# Designing a minibinder for TcmP, substitution by substitution

The target is the three-Cys-motif partner protein TcmP from Brevibacterium.

Target sequence: MTANDAFFKQRKPVAVFKHKLLVDYLTAWATKLSVYSNGAVAFLDGYAGTGRYEDGTPGSPLVAMNAAQALRDQQSPKVLRNFFVESDPKYFKELKKNVLSHPLGQTARLYPG

Starting minibinder: DDDDDDRARLTVRYREDGRRRTVVFTSDDPDDVVEQFARFMARHRIPREPLDPAADPDHVYYDESFGRSLEYALVVSDGRPLPVLVLLRS

Predicted starting complex, target first:
Amino acid sequence: MTANDAFFKQRKPVAVFKHKLLVDYLTAWATKLSVYSNGAVAFLDGYAGTGRYEDGTPGSPLVAMNAAQALRDQQSPKVLRNFFVESDPKYFKELKKNVLSHPLGQTARLYPG
Amino acid sequence: DDDDDDRARLTVRYREDGRRRTVVFTSDDPDDVVEQFARFMARHRIPREPLDPAADPDHVYYDESFGRSLEYALVVSDGRPLPVLVLLRS
């Protein structure tokens, strides 16, 4: 098995692991780095899309919103400030709908371009 | 008492049309610096594929977008750092 073959095998399951890893990574990263910033960190998704895949599963913006919630729910709460950019008006309309439906949706900053 | 030394600051180094570019954002509020950066990304439509290692054969993208400046390059004036993690679409 070549390195390219191993890489391709990881990429197919990586789409699923990528979302789980992003939540876990954001949580761990925010926990460690917010010590230097009085309990706050930021996440910027520069190509946010609609916020969901067609099958309804969370895309990276909603994954980040879920991470923000998990950080708020920690014993020592942390603030993850989310900034989402999507310049396509059709995608931005859906992004706004999806993000604002989240319990923390009003804390996110949305930028249409 | 220098206003520039007290203000939040983010320096962004990126590659555009094969050239290295630098832009600097400043504000009294670190969240506003991140907002300025978000608006910059929206207006400039920086290529959506810079995070694809296969699309950046010289690793210059990796140096500027992932490994050095954008994740941890938020330079903030005295006592107010705001670490920023930036996700570019693959």

Every structure here, and every gain, loss or tie, is computed rather than measured.

## F66G and P81V

Problem: What happens with glycine in a binder loop and valine in binder strand 5?

Solution: The variant ranks higher and becomes the parent. The starting design has no reliable placement on the target, whereas V81 now rests against target F7. G66 makes no lasting contact. Valine suits a strand better than proline and offers the aromatic ring a nonpolar surface, but either substitution could be responsible.

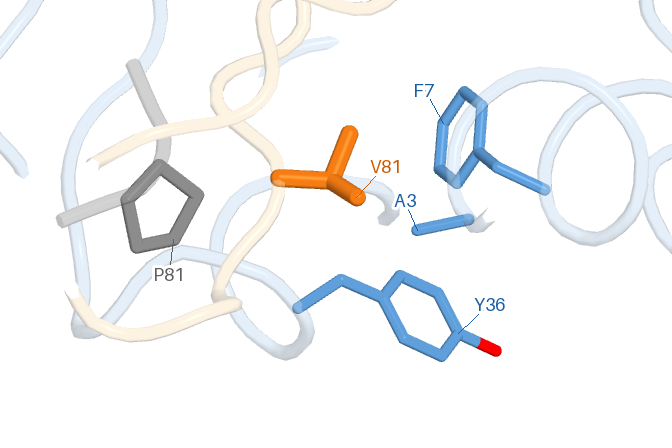
P81V near target A3, F7 and Y36, with the old side chain gray, the new one orange and target residues blue. Only one of the repeated predictions is pictured each time, with dashes for its possible hydrogen bonds; some don't hold up in repeat predictions, and the text doesn't count them.

## D58V and L87V

Problem: How does the parent take valines in a loop and in strand 5?

Solution: The modelled interaction gets much weaker. Binder L87 packs against target F43 and D45, and its backbone hydrogen-bonds to target L44 and G46, while D58 has no consistent contact. The variant cannot be placed with confidence, perhaps because the shorter valine underfills the space at 87.

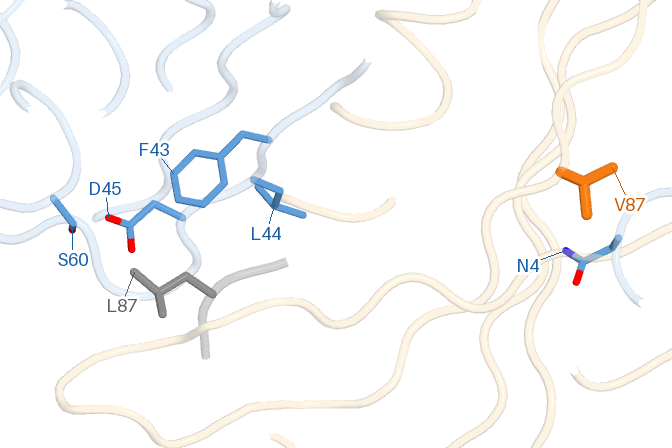
L87V beside target F43, L44 and D45.

## D58N and E71K

Problem: What if a loop aspartate turns neutral and a strand 4 glutamate turns positive?

Solution: This pair ranks lower, with no dependable binding mode. The parent's E71 lies against target W29 and hydrogen-bonds to it, while D58 has no steady partner. Lysine cannot accept a hydrogen bond from the tryptophan ring NH, a plausible cost.

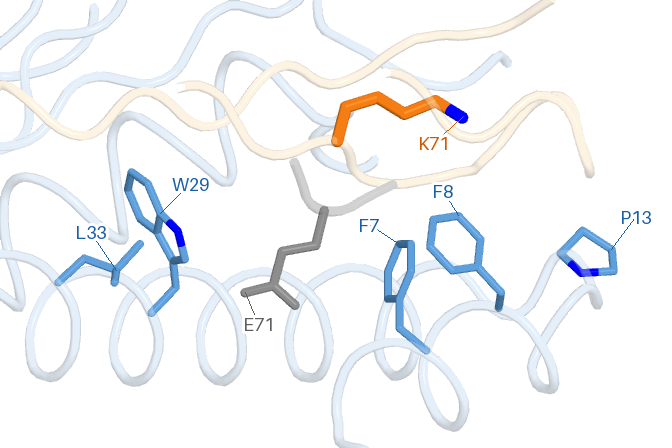
E71K near target W29 and L33.

## R80Q and P83V

Problem: Can strand 5 trade an arginine for glutamine and a proline for valine?

Solution: The predicted effect is negative, and the placement becomes uncertain. Binder R80 only grazes target Y36, S37 and N38. P83, however, nestles among target F7, W29, L33 and V41, with a backbone hydrogen bond to target A42. Its compact ring may fit there better than a branched side chain.

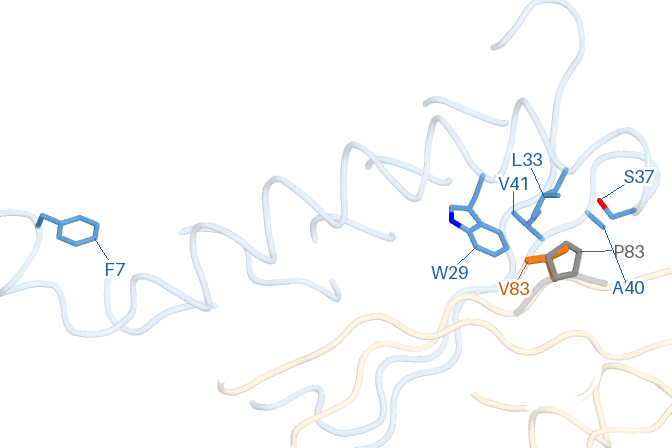
P83V among target F7, W29, L33 and V41.

## E71R and L82V

Problem: What do arginine in strand 4 and a smaller side chain in strand 5 do?

Solution: The variant comes out behind in the prediction. The binder moves, and neither new residue holds a contact. E71's hydrogen bond and packing with target W29 disappear, as does L82's packing on target A40 and V41. Arginine, like lysine, is no substitute for a hydrogen-bond acceptor, and valine may lack the reach.

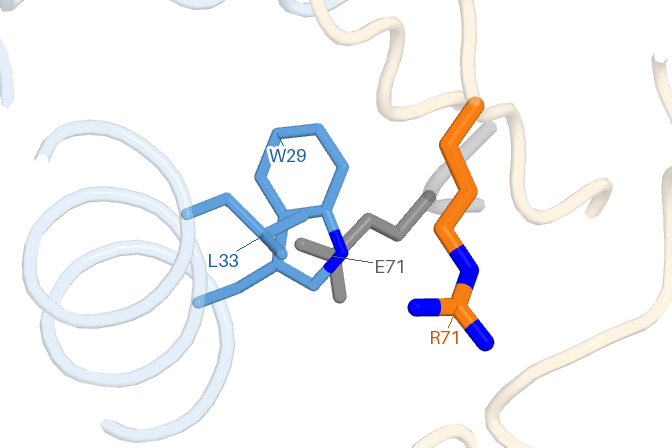
E71R near target W29 and L33.

## A38L and V86F

Problem: How do larger nonpolar residues fare in helix 1 and strand 5?

Solution: They rank far lower, leaving no trustworthy placement. In the parent, A38 sits against target Y111 and V86 against target L44. Both are small residues already in contact, so extra bulk at either could push the surfaces apart.

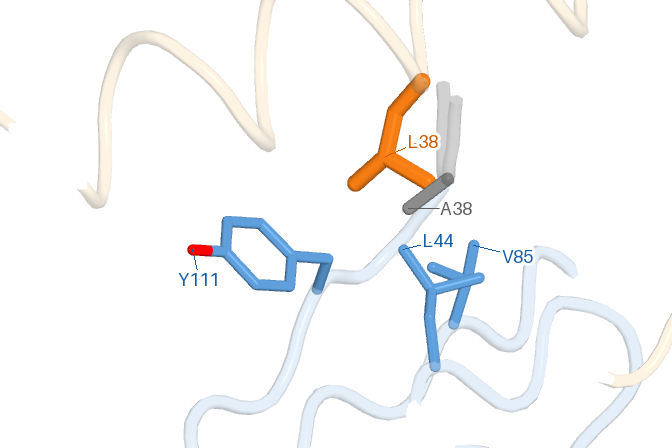
A38L near target L44, V85 and Y111.

## Y62R and V86H

Problem: What about arginine in strand 3 and histidine in strand 5?

Solution: Predicted binding weakens sharply, and the binder has no clear position. Its Y62 only brushes target F17, whereas V86 packs on target L44. Histidine, like phenylalanine, may be too large there, and its polarity is a poor match for leucine.

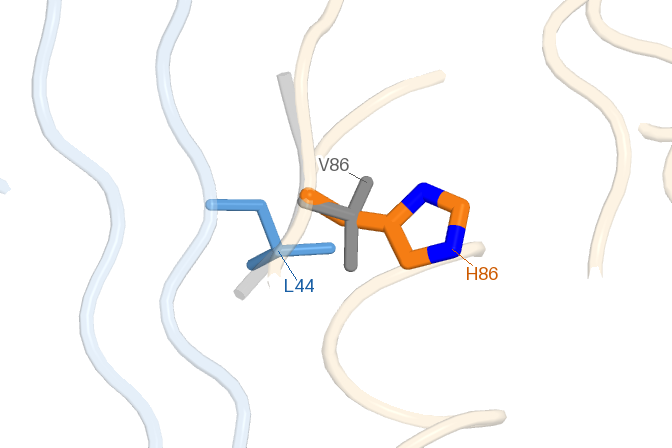
V86H beside target L44.

## R45F and H59R

Problem: What if one loop loses an arginine and another gains one?

Solution: The variant falls far behind in the prediction, without a reliable placement. The parent's R45 makes glancing contact with target Y47, and H59 packs on target F8. Losing that ring-to-ring contact may matter, though such limited contacts hardly explain so large a drop.

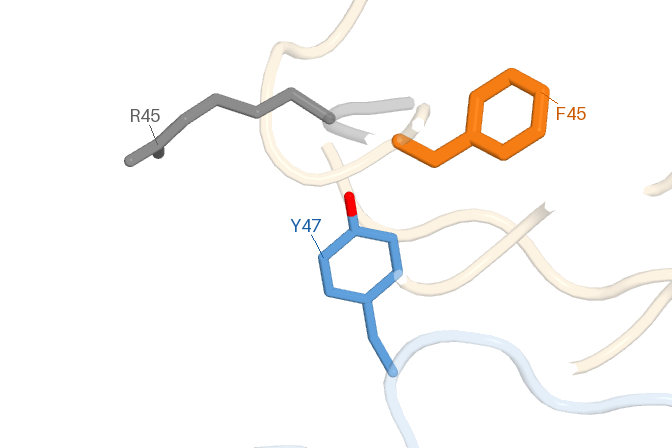
R45F beside target Y47.

## D31E and M41L

Problem: How much do two conservative substitutions in helix 1 matter?

Solution: The modelled interaction gets much stronger, and this variant is the new parent. Binder E31 keeps D31's salt bridge to target R81 but drops its packing on target F83. L41 keeps M41's contact with target L44 but not with G46. As the binder shifts, its L82 trades target A40 for A42.

Glutamate's extra length may preserve the charge pair while letting the helix settle differently. The contacts alone do not account for the size of the gain, and neither substitution is tested separately.

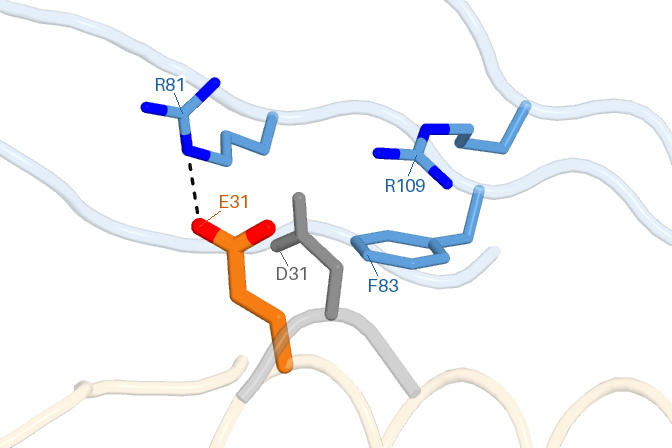
D31E near target R81, F83 and R109.

## P83V and V86M

Problem: Does strand 5 accept valine at 83 together with methionine at 86?

Solution: The variant ranks far lower. Binder V83 keeps target L33 and the backbone bond to A42, but loses proline's packing on target W29, S37 and V41. M86 still touches target L44. In the shifted complex, binder V81 finds target S37, while binder E71 leaves W29 and V84 leaves A42. Proline's shape again seems useful.

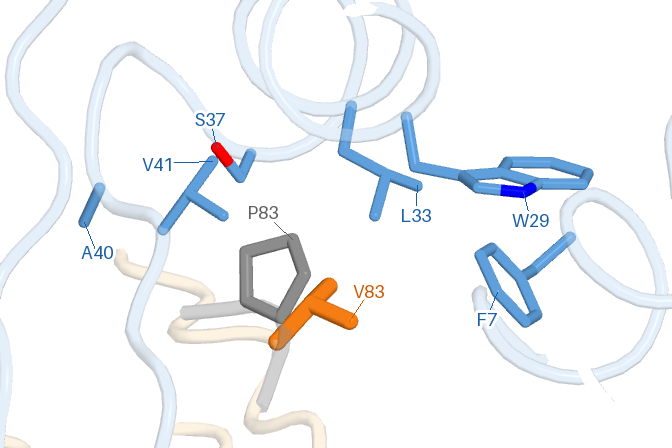
P83V among target W29, L33, S37 and V41.

## F37L and D63W

Problem: What follows from leucine in helix 1 and tryptophan in strand 3?

Solution: The predicted effect is strongly negative. Binder L37 packs on target L44 just as F37 does, and position 63 has no steady contact either way. Yet the binder moves, and its E71 loses both packing and hydrogen bonding with target W29. The damage therefore looks indirect.

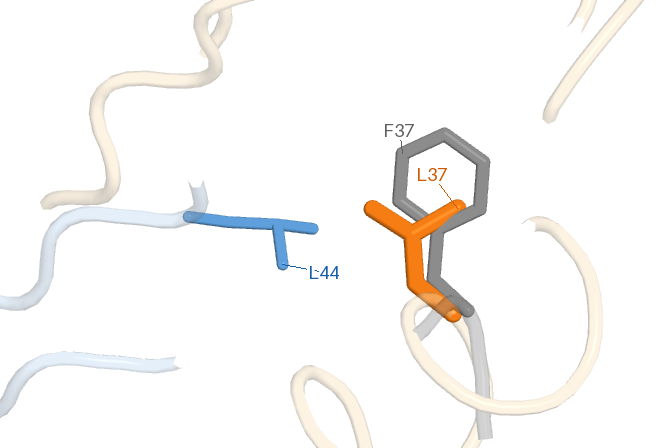
F37L beside target L44.

## L41F and R89H

Problem: How do aromatic rings do in helix 1 and near the binder's C-terminus?

Solution: The pair comes out far behind in the prediction. Binder F41 gives up leucine's packing on target L44 and only skims target V85, while H89 packs on target Y47, which arginine merely grazes. The binder shifts: its L70 and L82 gain target Y25 and A40, but its E71 loses W29 and its L88 loses Y47. Phenylalanine may be too bulky at 41.

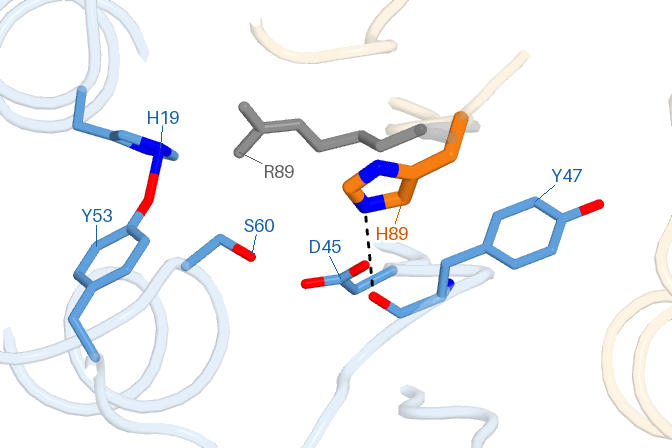
R89H near target H19, D45 and Y47.

## A38V and E71D

Problem: Are a slightly larger residue in helix 1 and a shorter acid in strand 4 tolerated?

Solution: Modelled binding becomes much weaker, with no credible placement. Valine may crowd target Y111, where binder A38 sits, and it suits helices less well. Aspartate keeps binder E71's charge but may fall short of target W29.

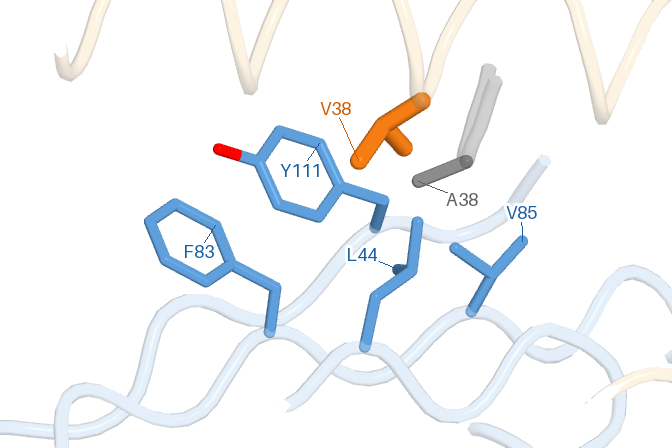
A38V near target L44, F83 and Y111.

## S65W and Y72T

Problem: What happens with tryptophan in a loop and threonine in strand 4?

Solution: The variant comes out ahead in the prediction and takes over as parent. Binder S65 has no steady partner, but W65 packs on target L22 and Y25. Position 72 holds no lasting contact before or after, and binder L41 leaves target L44 as the complex adjusts. A broad ring covering nonpolar helix surface is the likeliest explanation, though Y72T may contribute.

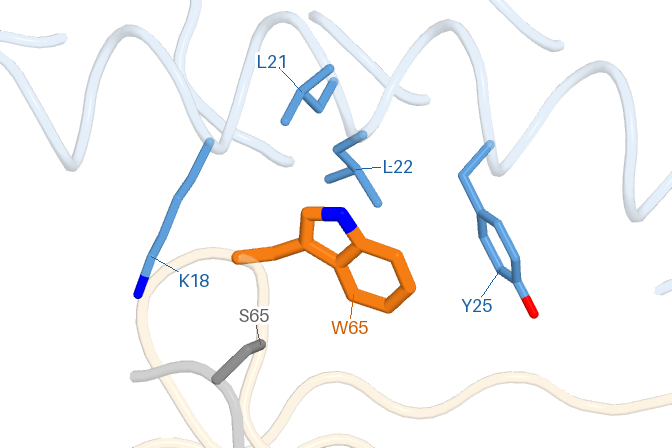
S65W near target K18, L21, L22 and Y25.

## R68I and L88T

Problem: What if strand 4 gains an isoleucine and strand 5 a threonine?

Solution: The ranking drops steeply. Binder T88, smaller and more polar than leucine, retains only a trace of the packing on target Y47. Position 68 has no steady contact in either form. With the binder repositioned, its L41 gains target L44 and its L70 gains L22 and Y25, but its V34 loses L44 and its E71 loses hydrogen bonds to Y25 and W29.

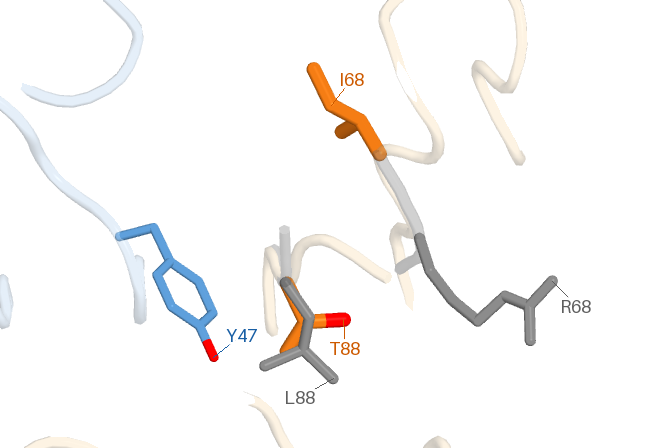
L88T and R68I, shown with target Y47.

## F37L and R68I

Problem: How does leucine in helix 1 combine with isoleucine in strand 4?

Solution: The modelled interaction is much weaker. Binder L37 still meets target L44, and I68 has no regular partner. The binder shifts, so its E31, L70 and T72 pick up target F83, Y25 and W29. Its helix pays heavily: V34 leaves target L44, R39 leaves target Y111, and E35 loses its salt bridge to target R109.

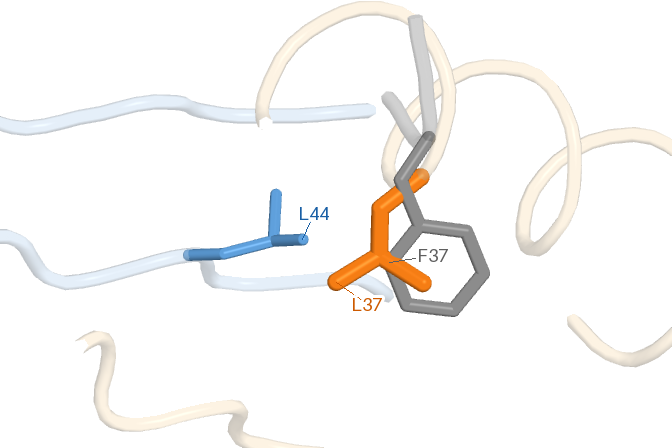
F37L next to target L44.

## G66P and R68I

Problem: What does a loop proline do alongside the same isoleucine?

Solution: This variant also ranks far lower. Binder I68 now touches target K18, while P66, like glycine, holds no contact. Binder L41, L70 and T72 gain target L44, Y25 and W29, but binder V34 loses L44 and W65 loses both L22 and Y25. The rigid proline may redirect the neighboring tryptophan.

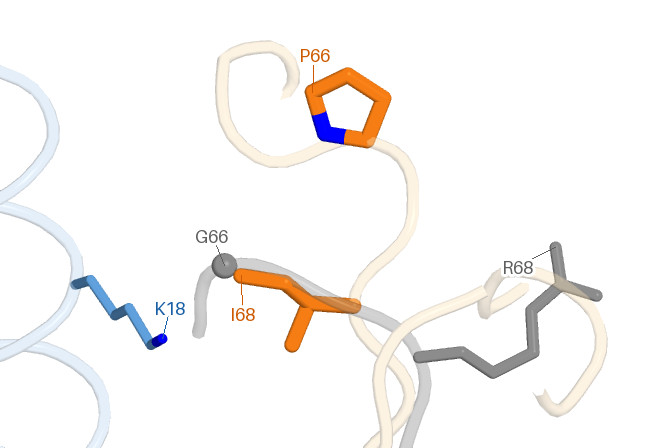
R68I and G66P, shown with target K18.

## F37L and R89L

Problem: How do leucines in helix 1 and near the C-terminus compare with the parent?

Solution: The prediction is about level, so the parent stays. Binder L37 preserves packing on target L44. L89 only brushes target D45 and Y47, where R89 packs on Y47, and a shift brings binder E31 against target F83. F37L thus seems tolerable, which casts suspicion on its earlier partners, D63W and R68I.

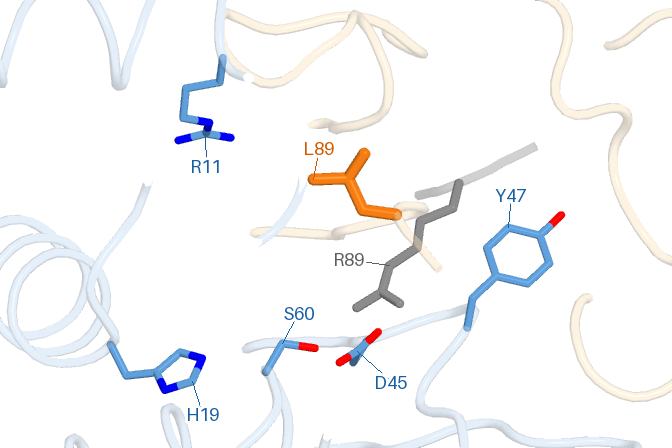
R89L near target D45 and Y47.

## P83E and L85D

Problem: What do two acidic residues do in strand 5?

Solution: The predicted effect is heavily negative. Binder E83 just skims target W29, losing proline's nonpolar cradle and its backbone bond to target A42. D85 loses leucine's packing on target Y25, W29 and F43, along with backbone bonds to A42 and L44. The displaced binder also loses V34's packing on target L44 and E71's hydrogen bonds to target Y25 and W29. Burying charges against this nonpolar surface is probably too costly.

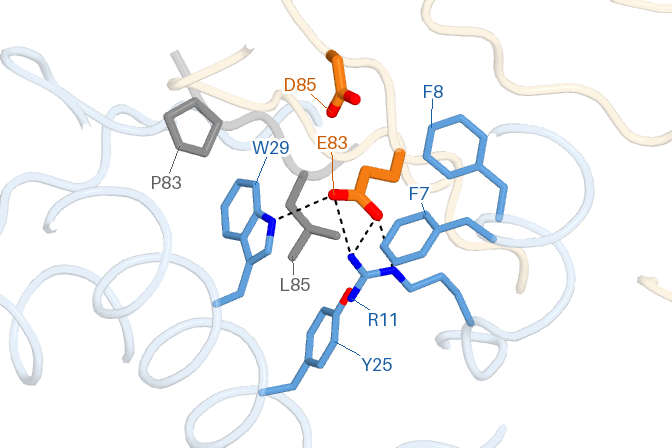
P83E and L85D near target F7, Y25 and W29.

## The resulting design

The best design is the S65W and Y72T variant, which also carries F66G, P81V, D31E and M41L. It ranks far above the start, and its interface is predicted with confidence.

Final sequence: DDDDDDRARLTVRYREDGRRRTVVFTSDDPEDVVEQFARFLARHRIPREPLDPAADPDHVYYDEWGGRSLETALVVSDGRVLPVLVLLRS

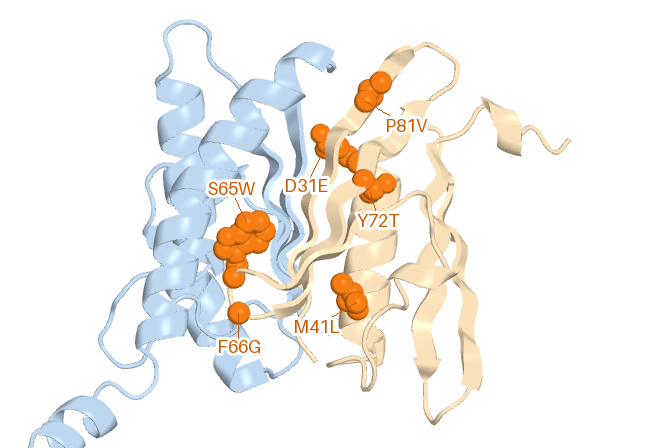
The whole final complex, with the target pale blue, the binder pale orange and side chains that differ from the start as orange spheres.

## What TcmP wants from a binder

The predictions favor a binder strand that pairs with the target's own, with backbone hydrogen bonds from binder P83, L85 and L87 to target A42, L44 and G46. Its side chains are nonpolar and closely sized: proline at 83 against target W29 and L33, leucine at 85 and 87 against target F43, and valine at 86 against target L44. Binder L82 and V84 cover target A42, and L88 covers target Y47.

Along the binder's helix, the predictions favor nonpolar V34 and F37 against target L44, with leucine apparently acceptable at 37, and a small A38 against target Y111. Binder E31 and E35 supply acids for target R81 and R109. At the target's helical surface, the preferred design offers a broad aromatic, W65, to L22 and Y25, and a long hydrogen-bond acceptor, E71, to Y25 and W29.

The changes to avoid are charges at binder 83 and 85, extra bulk at 38 and 86, shorter side chains at 82, 87 and 88, and replacement of P83 or E71. Every variant with R68I also ranks far lower, although R68 has no steady target contact. Since all substitutions come in pairs, these preferences remain inferences from the predictions.